Side-chain swaps in a minibinder against a histidine triad protein

The target is a histidine triad (HIT) family protein from Pseudomonadota, or possibly one domain of it: MSSALSLESPAVLKHIDIYQTLINRMAANSAACKQWAITLVSAILVFALEKGSAEAAAVAVIPVFMFYFLDTYYLSLERKFRGAYSSFLDKLHGSTLNINELYRVTVDRKLPTNFLSALLSWSVWPFYLGMMGLALLGVIW

The starting design is a minibinder of 66 residues: QLHFLFKAAKNNPKIYVVAAPLAFLQHYGEYMHEHRRRRHMREDIKRIKESGGPGAEEFIEIEQAA

Predicted complex (target, then binder):
């Protein structure tokens, strides 16, 4: 009768691996957004400063905006997968514990995985604000 | 990664003014990415330790190896 719903089950370990892979992929995509933003903005600013062209420097605003929103998208997906992973672990814990014990089957209303919350993340907005400041410096200077 | 930027700064000192902040922002991005990863790993290990049960130690070893 009992299914293999413990940490000893190969199916459970495989499921955990899938979640970790998805979470890590979204985190890697977020990091790649920052690397691309730096690469493109630096290349554009070098070109613009050598030409002395404010219009050329203003082009850097485009990749800053683009990668800010893309990075935010990947962060929001990472948070969604992590929330699902946490829920899965809570269900696994509840399966291995007596029904008399409290287990958390919660939708965390304080930690939405929506786009706005990810936009205001400390790992996202300070980086892109700094990048935008540098792009605008190139325009003014 | 920013090697070309500092090389270009030799030819145009104005490039140096933007190169240093760019290097700082790159370090900030890398630091925040690794900090978030480590924090989540610690939270996952703590949750598994608190749940306990057969194979919890084996799972923690797998998580730390990844």
């Amino acid at each position: 009768m009992s299914s293999a719903l413990s940490l000893e089950s190969p199916a459970v370990l495989k499921h955990i691996d899938i979640y970790q892979t998805l979470i890590n992929r979204m985190a890697a995509n977020s990091a790649a957004c920052k690397q691309w933003a730096i690469t493109l903005v630096s290349a554009i600013l070098v070109f613009a400063l050598e030409k002395g062209s404010a219009e050329a420097a203003a082009v850097a605003v485009i990749p800053v905006f683009m990668f800010y929103f893309l990075d935010t998208y990947y962060l929001s997906l990472e948070r969604k997968f992590r929330g699902a992973y946490s829920s899965f672990l809570d269900k696994l814990h509840g399966s291995t514990l007596n029904i008399n014990e409290l287990y958390r089957v919660t939708v965390d209303r304080k930690l939405p995985t929506n786009f706005l919350s990810a936009l205001l993340s400390w790992s996202v907005w300070p980086f892109y604000l700094g990048m935008m400041g540098l792009a605008l410096l190139g325009v003014i200077w | 990664q920013l090697h070309f930027l500092f090389k270009a700064a030799k030819n145009n000192p104005k490039i140096y003014v933007v190169a240093a902040p760019l290097a700082f922002l790159q370090h900030y991005g890398e630091y925040m990415h690794e900090h978030r990863r480590r924090r989540h790993m610690r939270e996952d290990i703590k949750r598994i330790k608190e749940s306990g049960g057969p194979g919890a130690e084996e799972f923690i070893e797998i998580e730390q190896a990844a």

The site is long and mostly helical, and the binder's second helix runs along it. At one end, that helix and the first meet a largely hydrophobic surface that includes the target's Val46, Leu49, Met131 and Leu134. The middle is more polar, with the target's Glu78, Arg82 and Ser86. At the other end, the binder's second and third helices reach the target's His93, Ile16 and Gln20. Nothing here has been assayed: every structure and every effect on binding is a model's prediction.

We begin with isoleucine in place of both Ser51 and Glu63 in the binder. The serine rests against the target's His93, and the glutamate hydrogen-bonds to its Gln20. The variant ranks better, and both swaps are kept. Ile51 reaches the target's Leu7 as well as His93, while Ile63 lies against Gln20 without the hydrogen bond. Added nonpolar contact may be the reason, though we cannot credit either swap alone.

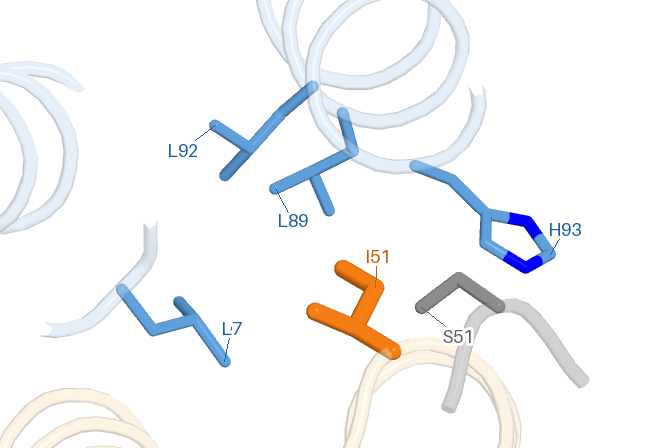
Isoleucine (orange) in place of Ser51 (gray), with the target's Leu7, Leu89, Leu92 and His93 (blue). Throughout, dashed lines are the polar contacts of just the one model drawn; the discussion ignores those that don't recur across predictions.

The second trial puts valine in place of Leu5, which touches the target's Ser42 and Val46, and asparagine in place of Ala66, which grazes its Gln20 and Asn24. This pair comes out ahead in the prediction and is carried forward. Val5 keeps only the Val46 contact, and Asn66 just brushes the target's Asp17, Gln20 and Asn24. These contacts do not explain the gain.

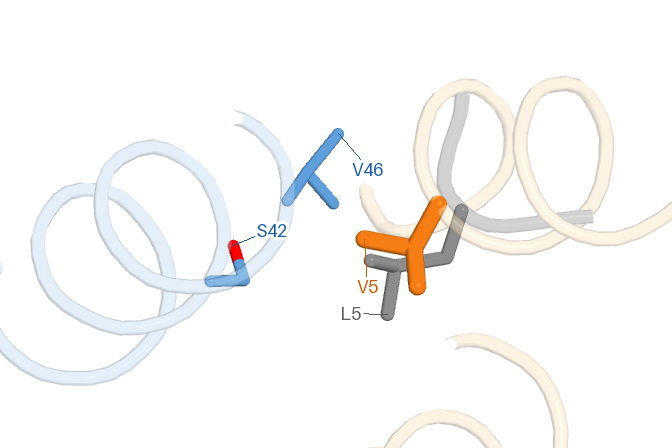
Valine in place of Leu5, beside the target's Ser42 and Val46.

Next comes arginine in place of His33, with aspartate in place of Glu58. The old residues lie against the target's Ala31 and Leu13, respectively. The ranking hardly moves, so neither swap is kept. Arg33 still meets Ala31, while the shorter Asp58 has no lasting contact. Either both changes matter little or their effects cancel.

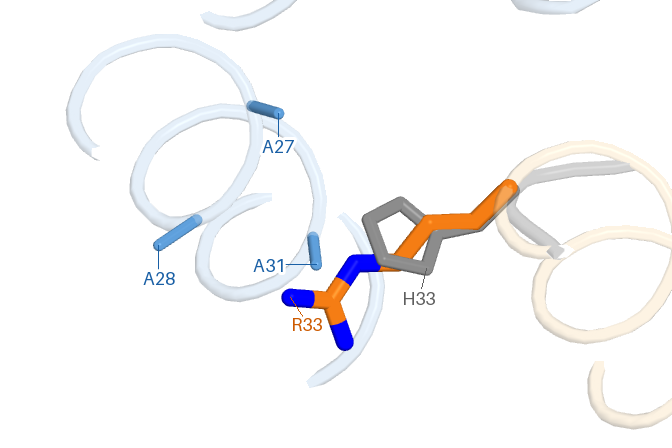
Arginine in place of His33, near the target's Ala27, Ala28 and Ala31.

Now consider leucine in place of Asn12, a loop residue that hydrogen-bonds to the backbone of the target's Leu49. The variant ranks worse than the best design so far. A leucine side chain cannot make that bond, and it finds no steady partner. The binder's Gln1 also loses its hydrogen bond to the target's Thr39, and its Phe4 leaves the target's Ser42 and Ala43. The asparagine may therefore help position the binder's whole first segment.

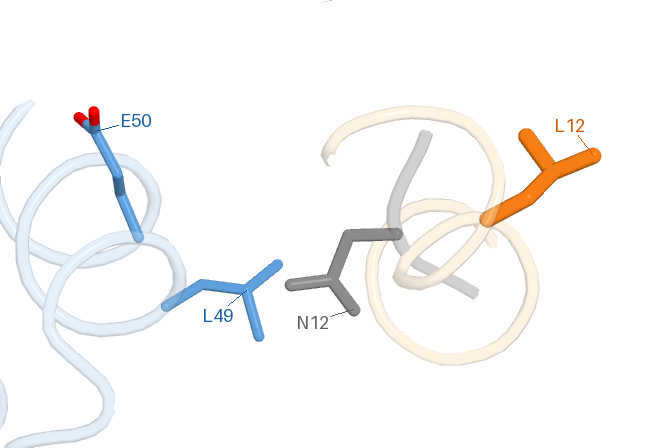
Leucine in place of Asn12, with the target's Leu49 and Glu50.

The fifth trial has asparagine in place of His33, which touches the target's Ala31, and leucine in place of Ile48, which only skims its Leu7. By the score it is about level, and the design stays as it is. Asn33 hydrogen-bonds to the target's Ser30 and Lys34, and Leu48 settles against Leu7. New hydrogen bonds need not pay, perhaps because polar groups must give up water to form them.

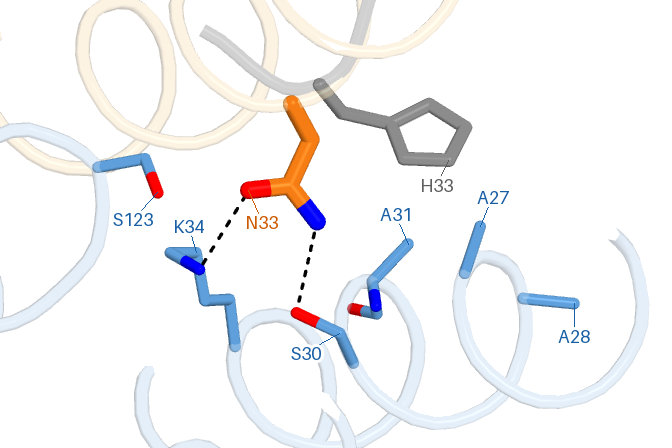
Asparagine in place of His33, among target residues including Ser30, Ala31 and Lys34.

Then we have asparagine in place of Phe4 and arginine in place of Leu22. The phenylalanine covers the target's Ser42 and Ala43, and the leucine sits among its Ser42, Met131 and Leu134. This variant comes out far behind in the prediction. Asn4 makes no stable contact, Arg22 meets the target's Ile38 instead, and the binder's Val5 and Ile15 both lose the target's Val46. Polar and charged groups probably suit this greasy patch poorly, although the trial cannot divide the blame.

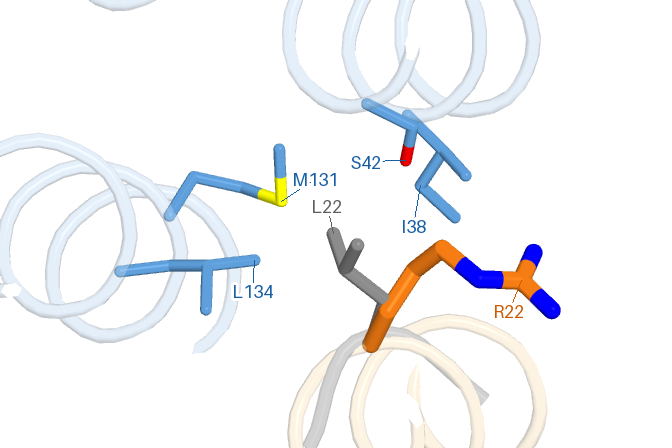
Arginine in place of Leu22, with the target's Ile38, Ser42, Met131 and Leu134.

A helical turn along, the seventh trial puts alanine in place of Leu25, which lies across the target's Phe127, Gly130 and Met131. It ranks about the same, and leucine stays. Ala25 reaches only Phe127, which suggests that the rest of the leucine's contacts contribute little.

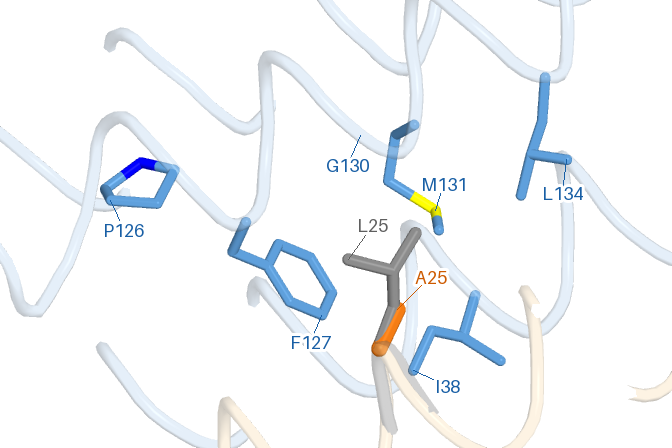
Alanine in place of Leu25, facing target residues including Phe127, Gly130 and Met131.

What about alanine in place of Phe59? This ring on the third helix touches the target's Leu7, Leu13 and Ile16. The variant is superior by the score and becomes the best design so far. Ala59 scarcely reaches those residues, but the binder's Ile51 gains contact with the target's Leu92, and its Ile63 settles back against the target's Gln20. Removing the bulky ring may let the neighboring side chains seat more comfortably.

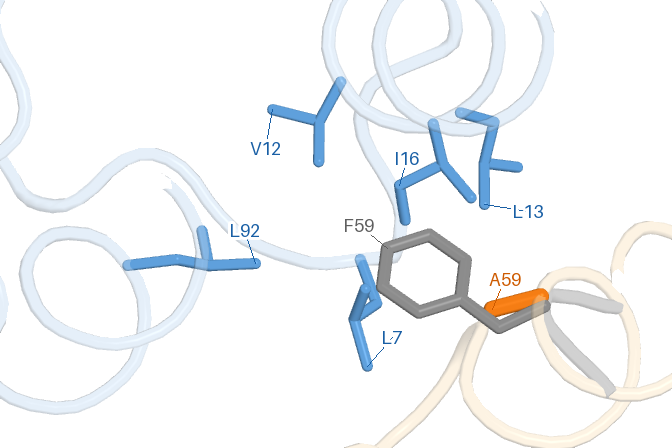
Alanine in place of Phe59, with the target's Leu7, Val12, Leu13, Ile16 and Leu92.

The ninth trial combines phenylalanine in place of Ile15 with methionine in place of Arg47. The isoleucine contacts the target's Val46, Leu49 and Glu50. The arginine hydrogen-bonds to the target's Ser86, leans on Leu89 and forms a salt bridge with Asp90. The combination ranks worse. Met47 keeps only Leu89, Phe15 trades Glu50 for the target's Leu45, and the binder's Val18 loses Leu49. The lost polar bonds, crowding by the ring, or both could be responsible.

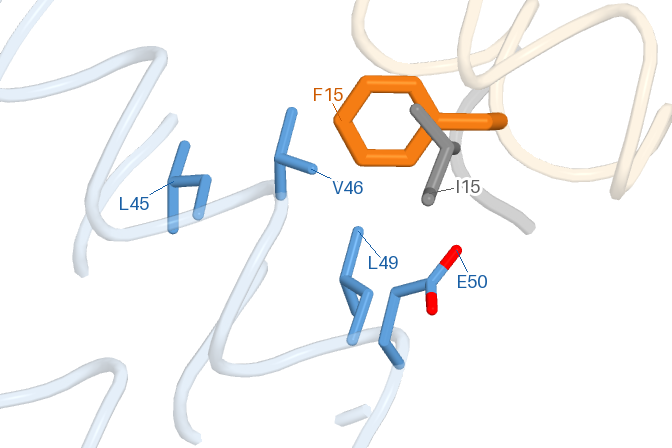
Phenylalanine in place of Ile15, beside the target's Leu45, Val46, Leu49 and Glu50.

Now take tyrosine in place of Gln26, which rests on the target's Ile38, and serine in place of His27, which has no steady target partner. By the score, the result is inferior. Tyr26 still touches Ile38, and Ser27 remains unengaged. Hydrogen bonds appear elsewhere, to the target's Gln35, Asp17 and Asn24, but the binder's Leu2 and Phe4 lose their hold on the target's Ile38, Ser42 and Ala43. Possibly the larger ring displaces that segment, though the serine could also play a part.

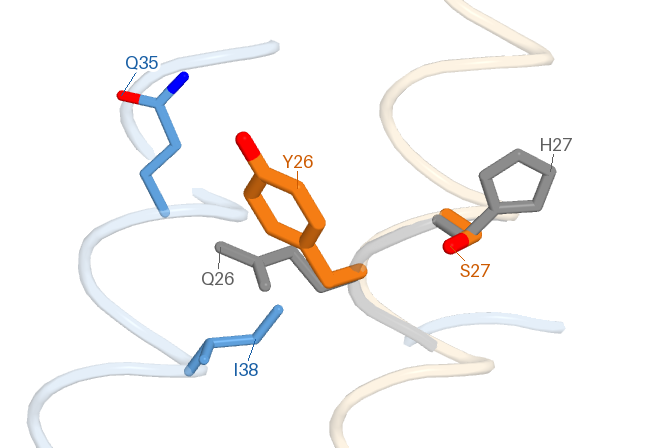
Tyrosine in place of Gln26 and serine in place of His27, near the target's Gln35 and Ile38.

The eleventh trial places aspartate in place of Glu30, which is only in glancing contact with the target's Gln35. The prediction is essentially unchanged, and glutamate stays. Asp30 carries the same charge and brushes the same residue, so side-chain length seems to matter little here.

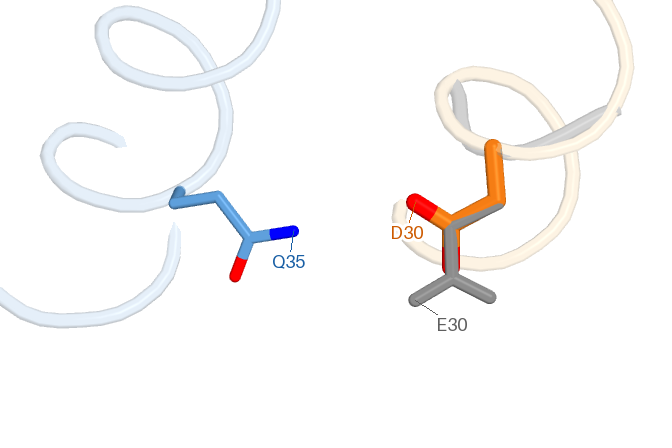
Aspartate in place of Glu30, with the target's Gln35.

Around the turn into the third helix, we have leucine in place of Gly52 and threonine in place of Ala56. Both old residues just skim the target's Leu7. The pair comes out behind in the prediction. Leu52 now presses on Leu7, and Thr56 grazes the target's Glu8. Despite some gains elsewhere, the binder's Asp44, Ile51 and Pro54 lose the target's Tyr85, Leu7 and Glu8, respectively. This turn may need small residues, or the backbone freedom that glycine allows.

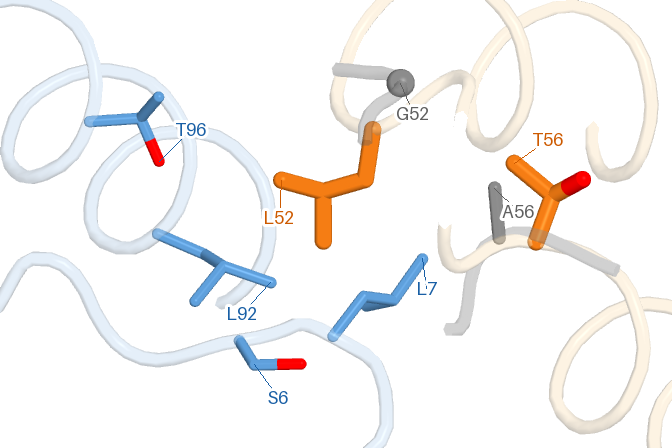
Leucine in place of Gly52 and threonine in place of Ala56, with the target's Ser6, Leu7, Leu92 and Thr96.

The thirteenth trial has asparagine in place of Gln26, that neighbor of the target's Ile38. It ranks roughly even with the best design so far and is not adopted. Asn26 keeps the Ile38 contact and adds a hydrogen bond to the target's Gln35. A shorter amide apparently fits, with little net benefit from the bond.

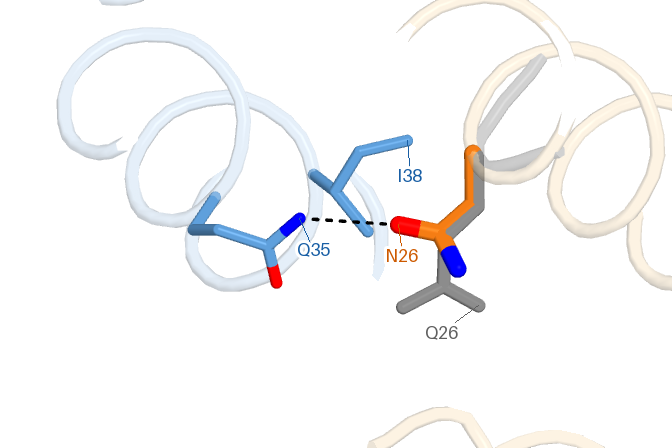
Asparagine in place of Gln26, beside the target's Gln35 and Ile38.

Next is lysine in place of Leu22, the residue nestled against the target's Ser42, Met131 and Leu134. This swap ranks worse. Lys22 touches the target's Ile38 and Ser42 but leaves Met131 and Leu134, and the binder's Leu2 and Phe4 lose their contacts too. Here the position is tested alone, and the result agrees with the arginine variant: a long, charged side chain seems ill suited to this nonpolar spot.

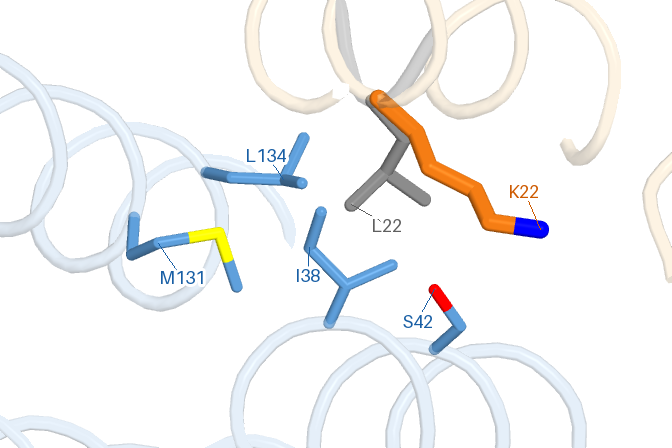
Lysine in place of Leu22, among the target's Ile38, Ser42, Met131 and Leu134.

The fifteenth trial puts leucine in place of Glu50, which hardly reaches the target's His93. The prediction is close to a tie, so glutamate remains. Leu50 is just as loosely engaged with His93, and a hydrophobic side chain presumably gains little where it has so little to cover.

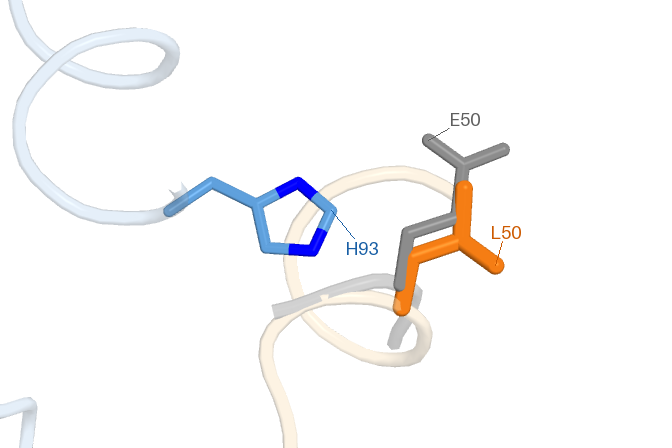
Leucine in place of Glu50, near the target's His93.

Now consider aspartate in place of Gly29 and tyrosine in place of Ile62. The glycine lightly touches the target's Lys34 and Phe127, and the isoleucine lies against its Leu13 and Asp17. The variant is inferior by the score. Asp29 forms a salt bridge with Lys34 and presses on Phe127, while Tyr62 hydrogen-bonds to Asp17 but gives up Leu13. The binder's Met32 and His33 also lose the target's Ser123 and Ala31. The new polar bonds may not repay the disturbed packing, but neither swap is tested separately.

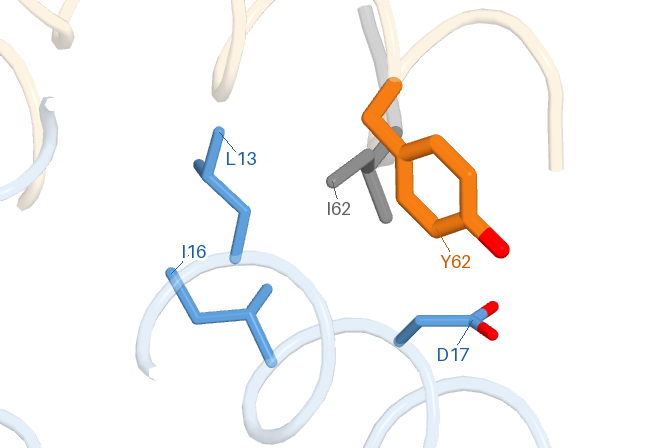
Tyrosine in place of Ile62, with the target's Leu13, Ile16 and Asp17.

The best design overall is thus the one from the eighth trial, carrying Val5, Ile51, Ala59, Ile63 and Asn66. It ranks far better than the start, and its interface is predicted with confidence. Its sequence is: QLHFVFKAAKNNPKIYVVAAPLAFLQHYGEYMHEHRRRRHMREDIKRIKEIGGPGAEEAIEIIQAN

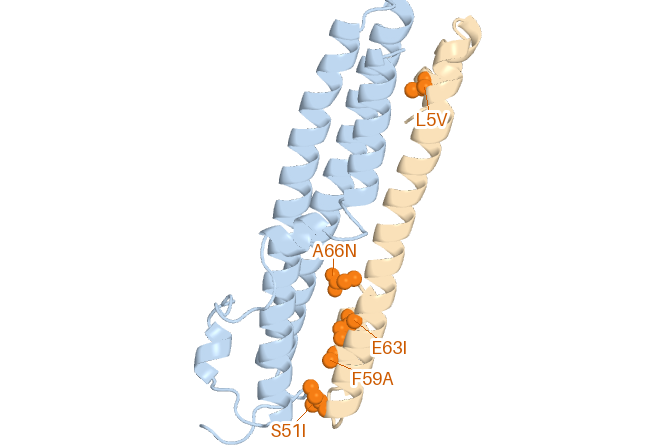
The whole final complex, with the target pale blue, the binder pale orange and the side chains that differ from the start as orange spheres.

So what does this target want from a binder? At the hydrophobic end, the predictions favor nonpolar side chains: the binder's Leu22 against the target's Met131 and Leu134, its Phe4 over the target's Ser42 and Ala43, and its Val5 and Ile15 on the target's Val46. The evidence is most direct for Leu22, while Phe4 loses contact in several variants that rank worse. Polar side chains are favored at the binder's Asn12, bonded to the target's backbone, and probably at its Arg47, paired with the target's Ser86 and Asp90.

At the other end, the predictions favor a small residue at binder position 59 and isoleucines at 51 and 63, judged as a pair. Binder positions 25, 30, 33 and 50 appear tolerant of the swaps tried. The predictions argue against positive charge at 22 and leucine at 12 and, less certainly because those swaps come in pairs, against aromatic rings at 15, 26 and 62 or larger residues at 29, 52 and 56. Above all, they tend to disfavor a new contact that comes at the expense of the packing around it.